Varying an antibody Fv against a DUF4926 domain

The surface this antibody Fv covers is mostly beta strand, with aromatic and aliphatic side chains lying among acidic ones and loops along the margins. It belongs to a DUF4926 domain-containing protein from a Chloroflexia bacterium. All structures and binding outcomes here come from computer prediction, not from measurement.

Target sequence: MPLSEFSLVRLTTDRYVSEGVNQGAIGIILEVFDDGYIVEFSRPDGTTIAWLAVDGEDFELAPKVSATSPDRSPV

Starting design: VH: EVQLVESGGGLVQPGGSLRLSCAASGFSVKYKTLHWVRQAPGKGLEWVGALGGPDKTSYNSNLKSRFTISRDTSKNTVYLQMNSLRAEDTAVYYCARPGVLKSNIVLYYWGQGTLVTVSS VL: DIQMTQSPSSLSASVGDRVTITCRASESISNSLSWYQQKPGKAPKLLIYNTNNLLSGVPSRFSGSGSGTDFTLTISSLQPEDFATYYCKQDDIFTSTFGQGTKVEIK

Predicted structure:
């Protein structure tokens, strides 16, 4: 199912390790395509790891996982 | 249906300027990447540059000082501004919309091109 | 910028011939390479992405191979509609480079 631009996501695969992005990395969708996404993955301090073309099957919504927290900031 | 229509080509003198338009239909250009690619008569394809969804621009290093890519979301159009034109800039200019296929970004949709002729 | 060098620049072949076109990247691009076909007066058309994946509708006589810096497009049995110019392209979100092209002409 397509997601909107600026959705927060978490990578659920190790397919992108050669690009410097590990499973569990947090990203933001920058562009939506019919069959994929451009995602900016960032370190916990907010610095960019990489921009990648990513399949929709390779990640999950991060706000869905993080939405159980009353505060969006990890502490 | 995704469609791209280039316009604004024509005859221009060396040293002149020209702005090409890529009118999109079937999608909004807001937050979308578009590319410009050119082809001189009898020559190969040359990537000119791209404007990404967050307005990040990338250019062929040989052209970047003279060419600028921008968008106007209200007109659903991406532009190529070309300055200080030279005879070697004579080409058909294509705009292209990328696709993502199995985690790979490729130039999937192409316009018909618009001819720019730089001649005295 | 990455440089993409195709070989040969042109070739003459007959219907039924096996045709091989090579593409070399100036640095490793992993498998991030696509192949395009262009006929005169037309925009280019994607054939192959990620080195060896045929786009839907592309005939199975086309195939791609390689990795890293050295890549090949093969047409196993050339058909009349395959006389065209072929381009490799390095695929990246931020930068992109075409090879100079290989013109396949009828012998």
């Amino acid at each position: 199912m397509p997601l909107s631009e600026f959705s927060l996501v978490r990578l659920t695969t190790d397919r992108y390790v050669s690009e410097g992005v590990n499973q569990g990395a947090i990203g933001i969708i920058l562009e939506v395509f019919d069959d994929g996404y451009i995602v900016e993955f960032s370190r916990p301090d907010g610095t960019t790891i990489a921009w990648l073309a990513v399949d929709g099957e390779d990640f999950e919504l991060a706000p869905k996982v993080s939405a159980t927290s009353p505060d969006r900031s990890p502490v | 249906e995704v469609q791209l229509v280039e316009s604004g080509g024509g005859l221009v003198q060396p040293g002149g300027s020209l702005r090409l338009s890529c009118a999109a239909s079937g999608f909004s250009v807001k937050y979308k990447t578009l590319h410009w690619v050119r082809q001189a008569p009898g020559k190969g394809l040359e990537w000119v540059g791209a404007l990404g969804g967050p307005d990040k621009t990338s250019y062929n290093s040989n052209l970047k000082s003279r060419f600028t890519i921008s968008r106007d979301t209200s007109k659903n159009t991406v532009y190529l501004q070309m300055n200080s034109l030279r005879a070697e800039d004579t080409a058909v200019y294509y705009c292209a919309r990328p696709g993502v296929l199995k985690s790979n970004i490729v130039l999937y949709y192409w316009g018909q091109g618009t001819l720019v002729t730089v001649s005295s | 910028d990455i440089q993409m060098t195709q070989s040969p620049s042109s070739l003459s072949a007959s219907v039924g011939d096996r045709v091989t076109i090579t593409c070399r990247a100036s640095e490793s691009i992993s498998n991030s390479l696509s192949w395009y076909q262009q006929k005169p007066g037309k925009a280019p058309k994607l054939l192959i992405y990620n080195t060896n994946n045929l786009l839907s509708g592309v005939p199975s006589r086309f195939s791609g191979s390689g990795s890293g810096t050295d890549f090949t497009l093969t047409i196993s049995s050339l058909q009349p509609e395959d006389f065209a110019t072929y381009y490799c392209k390095q695929d990246d979100i931020f930068t992109s480079t075409f090879g100079q092209g290989t013109k396949v002409e009828i012998k």

Numbering runs sequentially along each chain rather than following an antibody scheme. Binder residues carry VH or VL, and unprefixed residues are the target's. Each trial modifies the current lead, initially the starting design, and is compared with it.

Trial 1. The replacements are VH Thr33 to Phe in CDR-H1, with VH Arg97 to His and VH Gly99 to Tyr in CDR-H3. The threonine hydrogen-bonds to Glu31, the arginine forms a salt bridge with Glu31 and lies against Phe33, and the glycine grazes Phe33. The variant ranks far lower, with no reliable binding mode. Stripping the buried-looking acid of these polar partners is a plausible cause.

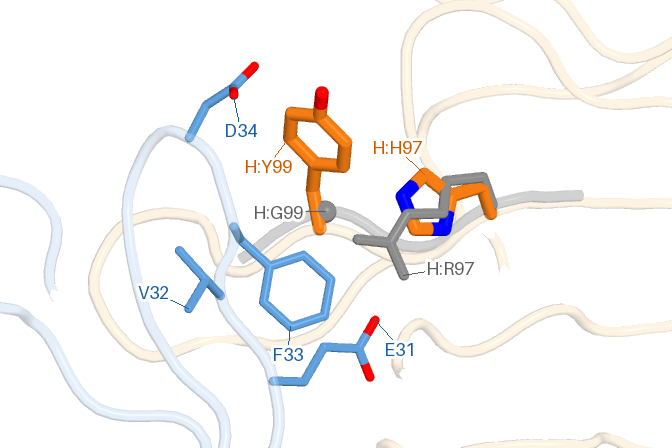
VH Gly99 to Tyr and VH Arg97 to His, overlaid on the lead's pose near Glu31 and Phe33, with old side chains gray, new ones orange and target residues blue. Dashes in these pictures mark polar contacts in a single prediction; a bond that most other predictions lack is treated as absent in the text.

Trial 2. VH Pro98 to Trp and VH Asn104 to Ile accompany VL Ile93 to Met in CDR-L3. The proline rests on Phe33, the asparagine brushes Ala53, and the isoleucine sits against Ile38, Trp51 and Leu52. The calculation strongly disfavors this set and cannot place it convincingly. Tryptophan may crowd Phe33, and flexible methionine may fit the hydrophobic patch less snugly.

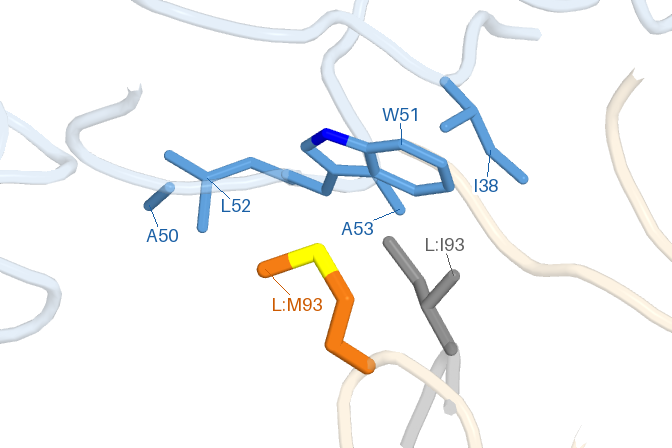
VL Ile93 to Met, overlaid on the lead's pose beside Ile38, Trp51 and Leu52.

Trial 3. This trial combines VH Lys102 to Arg, VH Ile105 to Asn and VL Ile93 to Ala. The lysine just reaches Asp55, while both isoleucines contact Ile38. It ranks much worse, and no dependable complex emerges. One isoleucine turns polar and the other shrinks, which probably leaves the patch around Ile38 poorly covered.

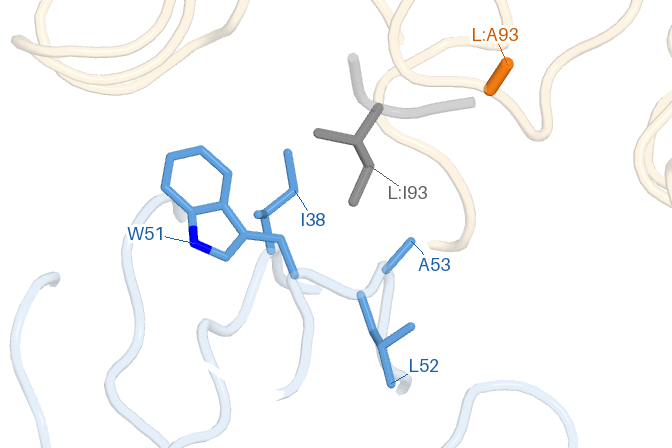
VL Ile93 to Ala, overlaid on the lead's pose near Ile38, Trp51 and Leu52.

Trial 4. VH Pro54 to Leu alters a CDR-H2 residue resting on Trp51. With it come VH Asn104 to Thr, at the edge of Ala53, and VH Ile105 to Val, against Ile38. The design ranks higher and becomes the current lead. The leucine meets Phe6, while threonine and valine only skim Ala53. VH Leu101 gains contact with Asp35, and VH Tyr31 leaves Glu5. New hydrophobic contact may help, but the replacements share the credit.

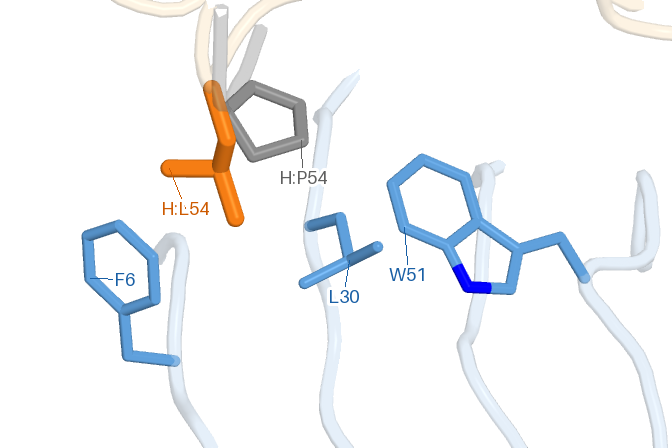
VH Pro54 to Leu with Phe6, Leu30 and Trp51.

Trial 5. Here we have VH Tyr31 to Asn and, in CDR-L1, VL Ser32 to Tyr. The old tyrosine lies on Phe6, and the serine has no lasting target contact. The calculation favors the pair, and both carry forward. The asparagine lightly touches Phe6, Leu30 and Glu31, while the new tyrosine hydrogen-bonds to Glu19. Its length presumably lets a hydroxyl reach an acid that serine cannot.

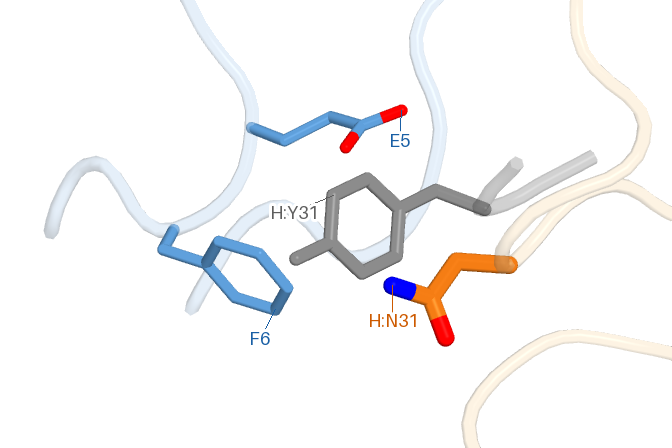
VH Tyr31 to Asn beside Glu5 and Phe6.

Trial 6. VH Arg97 to Phe, VL Tyr32 to Lys and VL Ile93 to Phe replace the partners of Glu31, Glu19 and the Trp51 patch, respectively. The result ranks far below the current lead, with its placement uncertain. Lysine could in principle pair with Glu19, but phenylalanine offers Glu31 no countercharge, and a ring may fit poorly where isoleucine sat.

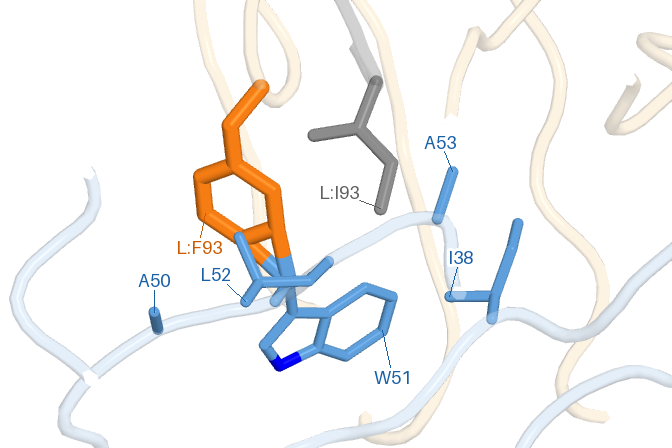
VL Ile93 to Phe with Ile38, Trp51 and Leu52.

Trial 7. The replacements are VH Pro98 to Ala and VH Ser103 to Ala. The proline contacts Phe33, and the serine hydrogen-bonds to Arg15, Tyr16 and Asp55. This pair ranks lower. VH Ala103 retains Tyr16 packing and a backbone bond to Asp55, but the hydroxyl's bonds are gone. VH Ala98 hardly reaches Phe33, and VH Arg97 loses both Glu31 and Phe33, suggesting that proline helps position its neighbor.

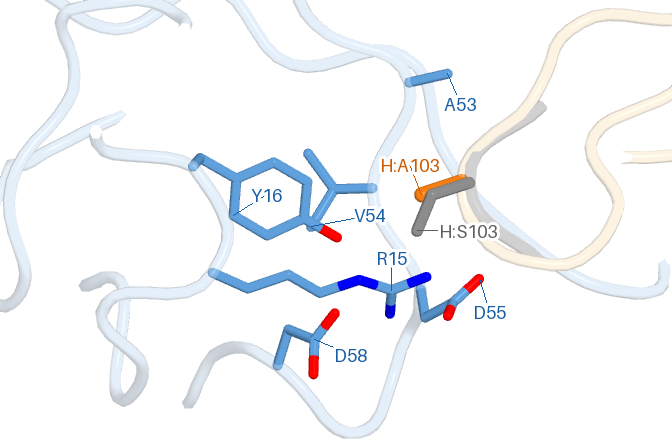
VH Ser103 to Ala among Arg15, Tyr16 and Asp55.

Trial 8. VH Thr33 to Arg is paired with VH Ser103 to Ile, exchanging the hydroxyl residues that bond to Glu31 and to the Tyr16 and Asp55 site. The variant is heavily disfavored and has no well-defined pose. Disturbing both polar sites together may be too costly, even though arginine complements an acid.

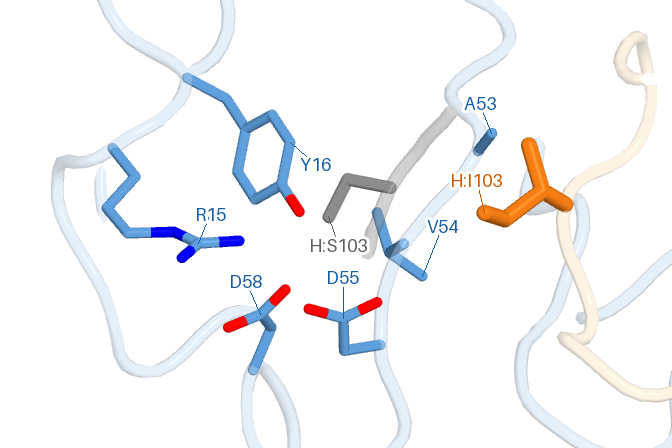
VH Ser103 to Ile, overlaid on the lead's pose near Arg15, Tyr16 and Asp55.

Trial 9. VH Gly99 to Asn, VH Leu101 to Asp and VL Ile93 to Thr affect residues that graze Phe33, lie against Asp35 and cover the Trp51 patch, respectively. The ranking is far worse, without a trustworthy complex. Aspartate would likely repel Asp35, and threonine keeps isoleucine's branching but less of its hydrophobic surface.

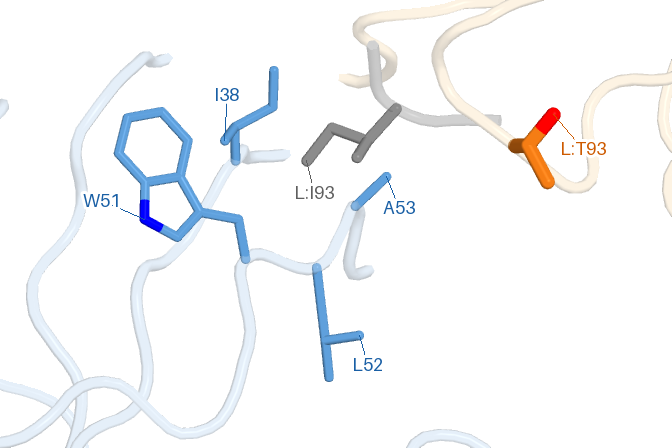
VL Ile93 to Thr, overlaid on the lead's pose beside Ile38, Trp51 and Leu52.

Trial 10. VH Thr33 to Ile joins VH Leu101 to Pro and VH Val105 to Ala. The old residues bond to Glu31, contact Asp35 and skim Ala53, in that order. This design ranks much lower and does not dock convincingly. Isoleucine has no hydroxyl for Glu31, and the added proline may distort CDR-H3.

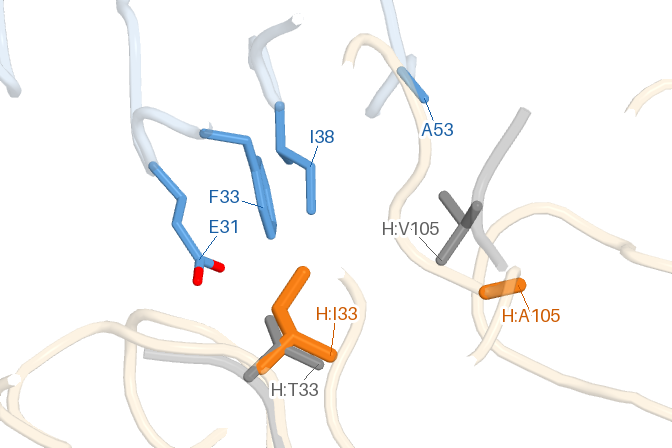
VH Thr33 to Ile and VH Val105 to Ala, overlaid on the lead's pose with Glu31, Phe33, Ile38 and Ala53.

Trial 11. VH Thr33 to Glu and VH Arg97 to Leu replace partners of Glu31, while VH Gly53 to Leu changes a residue just touching Trp51. The calculation strongly disfavors them, leaving the binding mode unresolved. Glu31 would face a like charge in place of a hydrogen-bond donor and lose its salt bridge too.

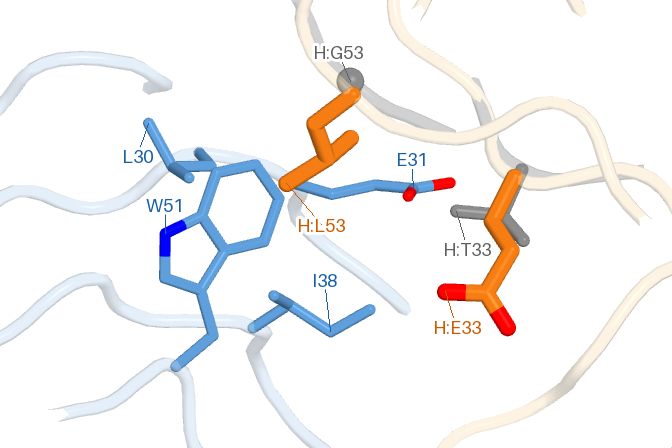
VH Gly53 to Leu and VH Thr33 to Glu, overlaid on the lead's pose near Leu30, Glu31 and Trp51.

Trial 12. VH Asn31 to Tyr restores the starting residue where asparagine brushes Phe6, Leu30 and Glu31. VL Asn53 to Ser and VL Ser96 to Asp change positions with no persistent target contact. The design ranks worse. Yet the tyrosine settles against Glu5 and Phe6, VH Leu54 picks up Phe6, and the new VL residues remain out of contact. The contacts do not explain the drop.

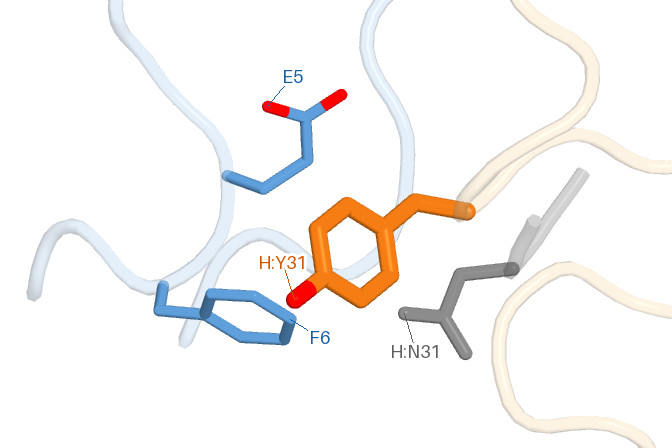
VH Asn31 to Tyr next to Glu5 and Phe6.

Trial 13. The replacements are VH Arg97 to Glu, VH Leu101 to Ile and VH Tyr109 to Trp, at residues that pair with Glu31, contact Asp35 and graze Asp34. The variant falls far down the ranking, with no credible pose. Reversing the charge opposite Glu31 is the likeliest reason, since the other exchanges are conservative.

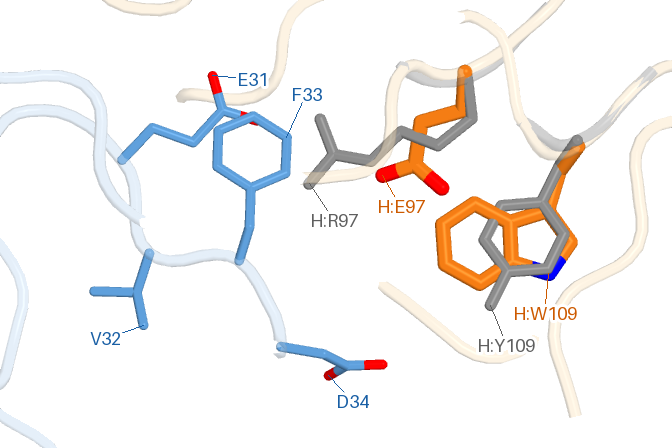
VH Arg97 to Glu and VH Tyr109 to Trp, overlaid on the lead's pose with Glu31, Phe33 and Asp34.

Trial 14. VH Gly99 to Glu and VH Lys102 to Tyr change residues in light contact with Phe33 and Asp55, respectively. They rank far lower, and the prediction cannot position the Fv with confidence. Both make CDR-H3 more negative, which probably suits this acidic surface badly.

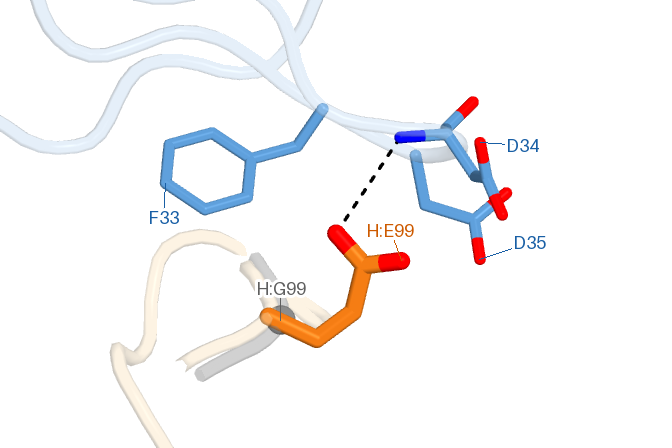
VH Gly99 to Glu near Phe33, Asp34 and Asp35.

Trial 15. VH Thr33 to Arg now comes with VL Tyr32 to Pro, replacing hydrogen-bond partners of Glu31 and Glu19. The pair ranks much worse. The new arginine forms a salt bridge with Glu31, but VH Arg97 loses its own, VH Lys32 slips off Glu31, and the proline leaves Glu19 unattended. VH Asn31, VH Gly53 and VH Leu54 gain contacts with Leu30, Glu31 and Phe6, respectively, evidently without compensating. The arginines may be competing for one acid.

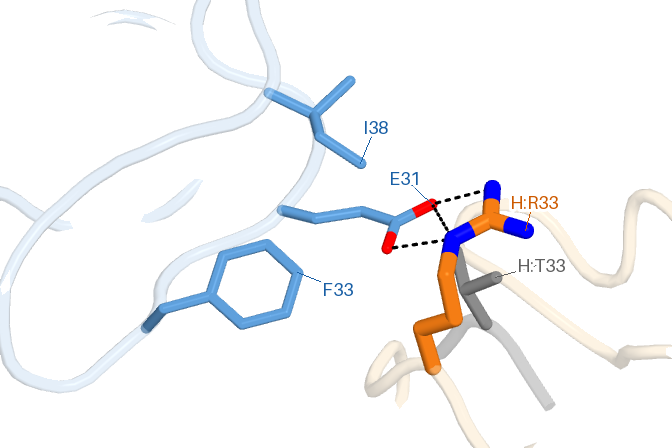
VH Thr33 to Arg with Glu31, Phe33 and Ile38.

Trial 16. VH Gly99 to Arg, VH Ser103 to Ile and VH Tyr109 to Phe are tried together. The glycine and tyrosine skim Phe33 and Asp34, while the serine bonds to Arg15, Tyr16 and Asp55. The calculation disfavors the set. The arginine makes a salt bridge with Asp35, so a large side chain can fit there. The isoleucine lies against Arg15 and Tyr16 without hydrogen bonds, and the phenylalanine loses contact. The missing polar bonds may outweigh the new bridge.

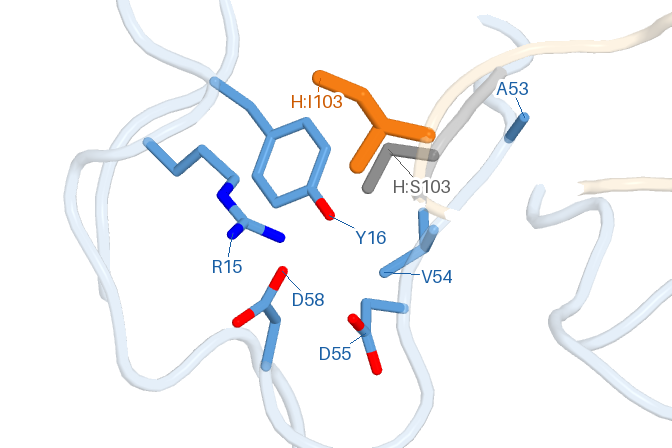
VH Ser103 to Ile among Arg15, Tyr16 and Asp55.

Trial 17. VH Asn31 to Met alters the light contact with Phe6, Leu30 and Glu31, and VH Arg97 to Phe replaces the residue spanning Glu31 and Phe33. This variant ranks far lower and lacks a reliable pose. As with the other replacements of this arginine, the missing positive charge is the natural suspect.

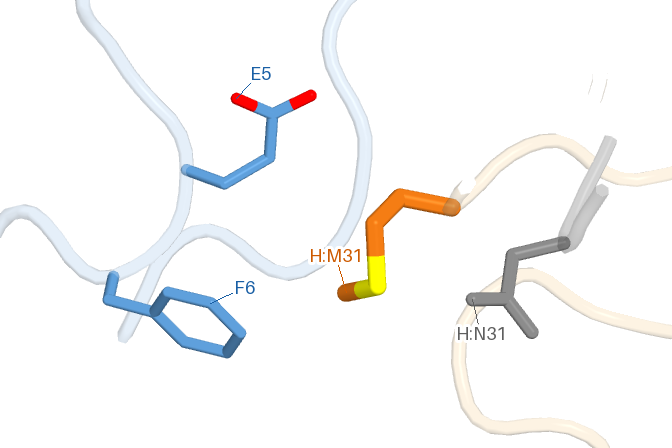
VH Asn31 to Met beside Glu5 and Phe6.

Trial 18. VH Gly52 to Phe, VH Gly53 to Ala and VH Lys56 to Ile all lie in CDR-H2. The first glycine has no stable contact, the second grazes Trp51, and the lysine rests on that ring. The design ranks better and becomes the current lead. The isoleucine stays against Trp51, the phenylalanine brushes it, and the alanine skims both Trp51 and Leu30. VH Asn31 gains a hydrogen bond to the Leu30 backbone, and VH Val100 reaches Ile38. A more hydrophobic, perhaps stiffer loop plausibly suits this patch.

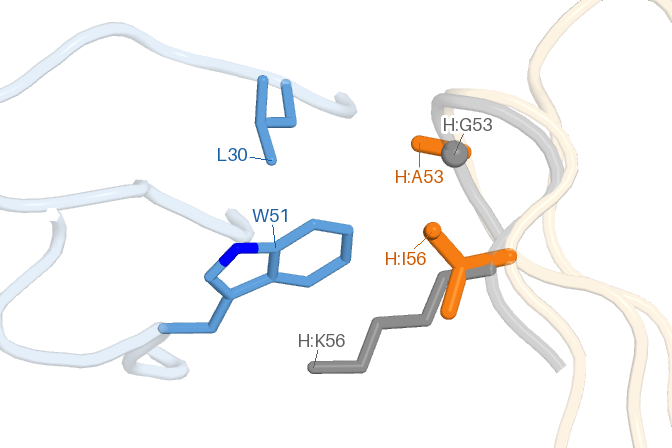
VH Lys56 to Ile and VH Gly53 to Ala with Leu30 and Trp51.

This last design is the overall best, carrying the replacements from trials 4, 5 and 18. It ranks far higher than the start, and its predicted interface is moderately confident.

Final design: VH: EVQLVESGGGLVQPGGSLRLSCAASGFSVKNKTLHWVRQAPGKGLEWVGALFALDITSYNSNLKSRFTISRDTSKNTVYLQMNSLRAEDTAVYYCARPGVLKSTVVLYYWGQGTLVTVSS VL: DIQMTQSPSSLSASVGDRVTITCRASESISNYLSWYQQKPGKAPKLLIYNTNNLLSGVPSRFSGSGSGTDFTLTISSLQPEDFATYYCKQDDIFTSTFGQGTKVEIK

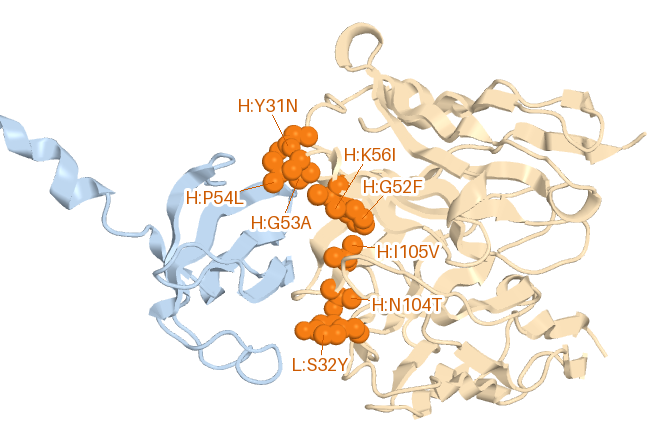
The whole final complex, with the target pale blue, the binder pale orange and side chains that differ from the start as orange spheres.

Since no replacement was tested alone, what this target wants has to be inferred from combinations. The predictions favor a small hydroxyl residue at VH Thr33 and a positive charge at VH Arg97, both directed at Glu31. Every variant changing either ranks far lower. Around them, VH Lys32 pairs with Glu5, VH Asn31 bonds to the Leu30 backbone, and VH Pro98 rests on Phe33.

The nonpolar strand surface is best served, in these calculations, by hydrophobic side chains. VL Ile93 covers Trp51, Leu52 and Ala53, with VH Ile56 and VL Phe94 also on Trp51. VH Leu54 ends up on Leu30, and VH Val100 spans Phe33, Gly36, Ile38 and Ala53. At the margins the predictions favor hydroxyl groups, with VH Ser103 bonding to Tyr16 and Asp55, and VL Tyr32 to Glu19.

The calculations argue against adding acids opposite Glu31, Asp34 or Asp35, crowding Glu31 with another arginine, removing the hydroxyl of VH Ser103, or exchanging VL Ile93 for Met, Ala, Phe or Thr. The favored designs keep these central contacts and adjust the residues around them.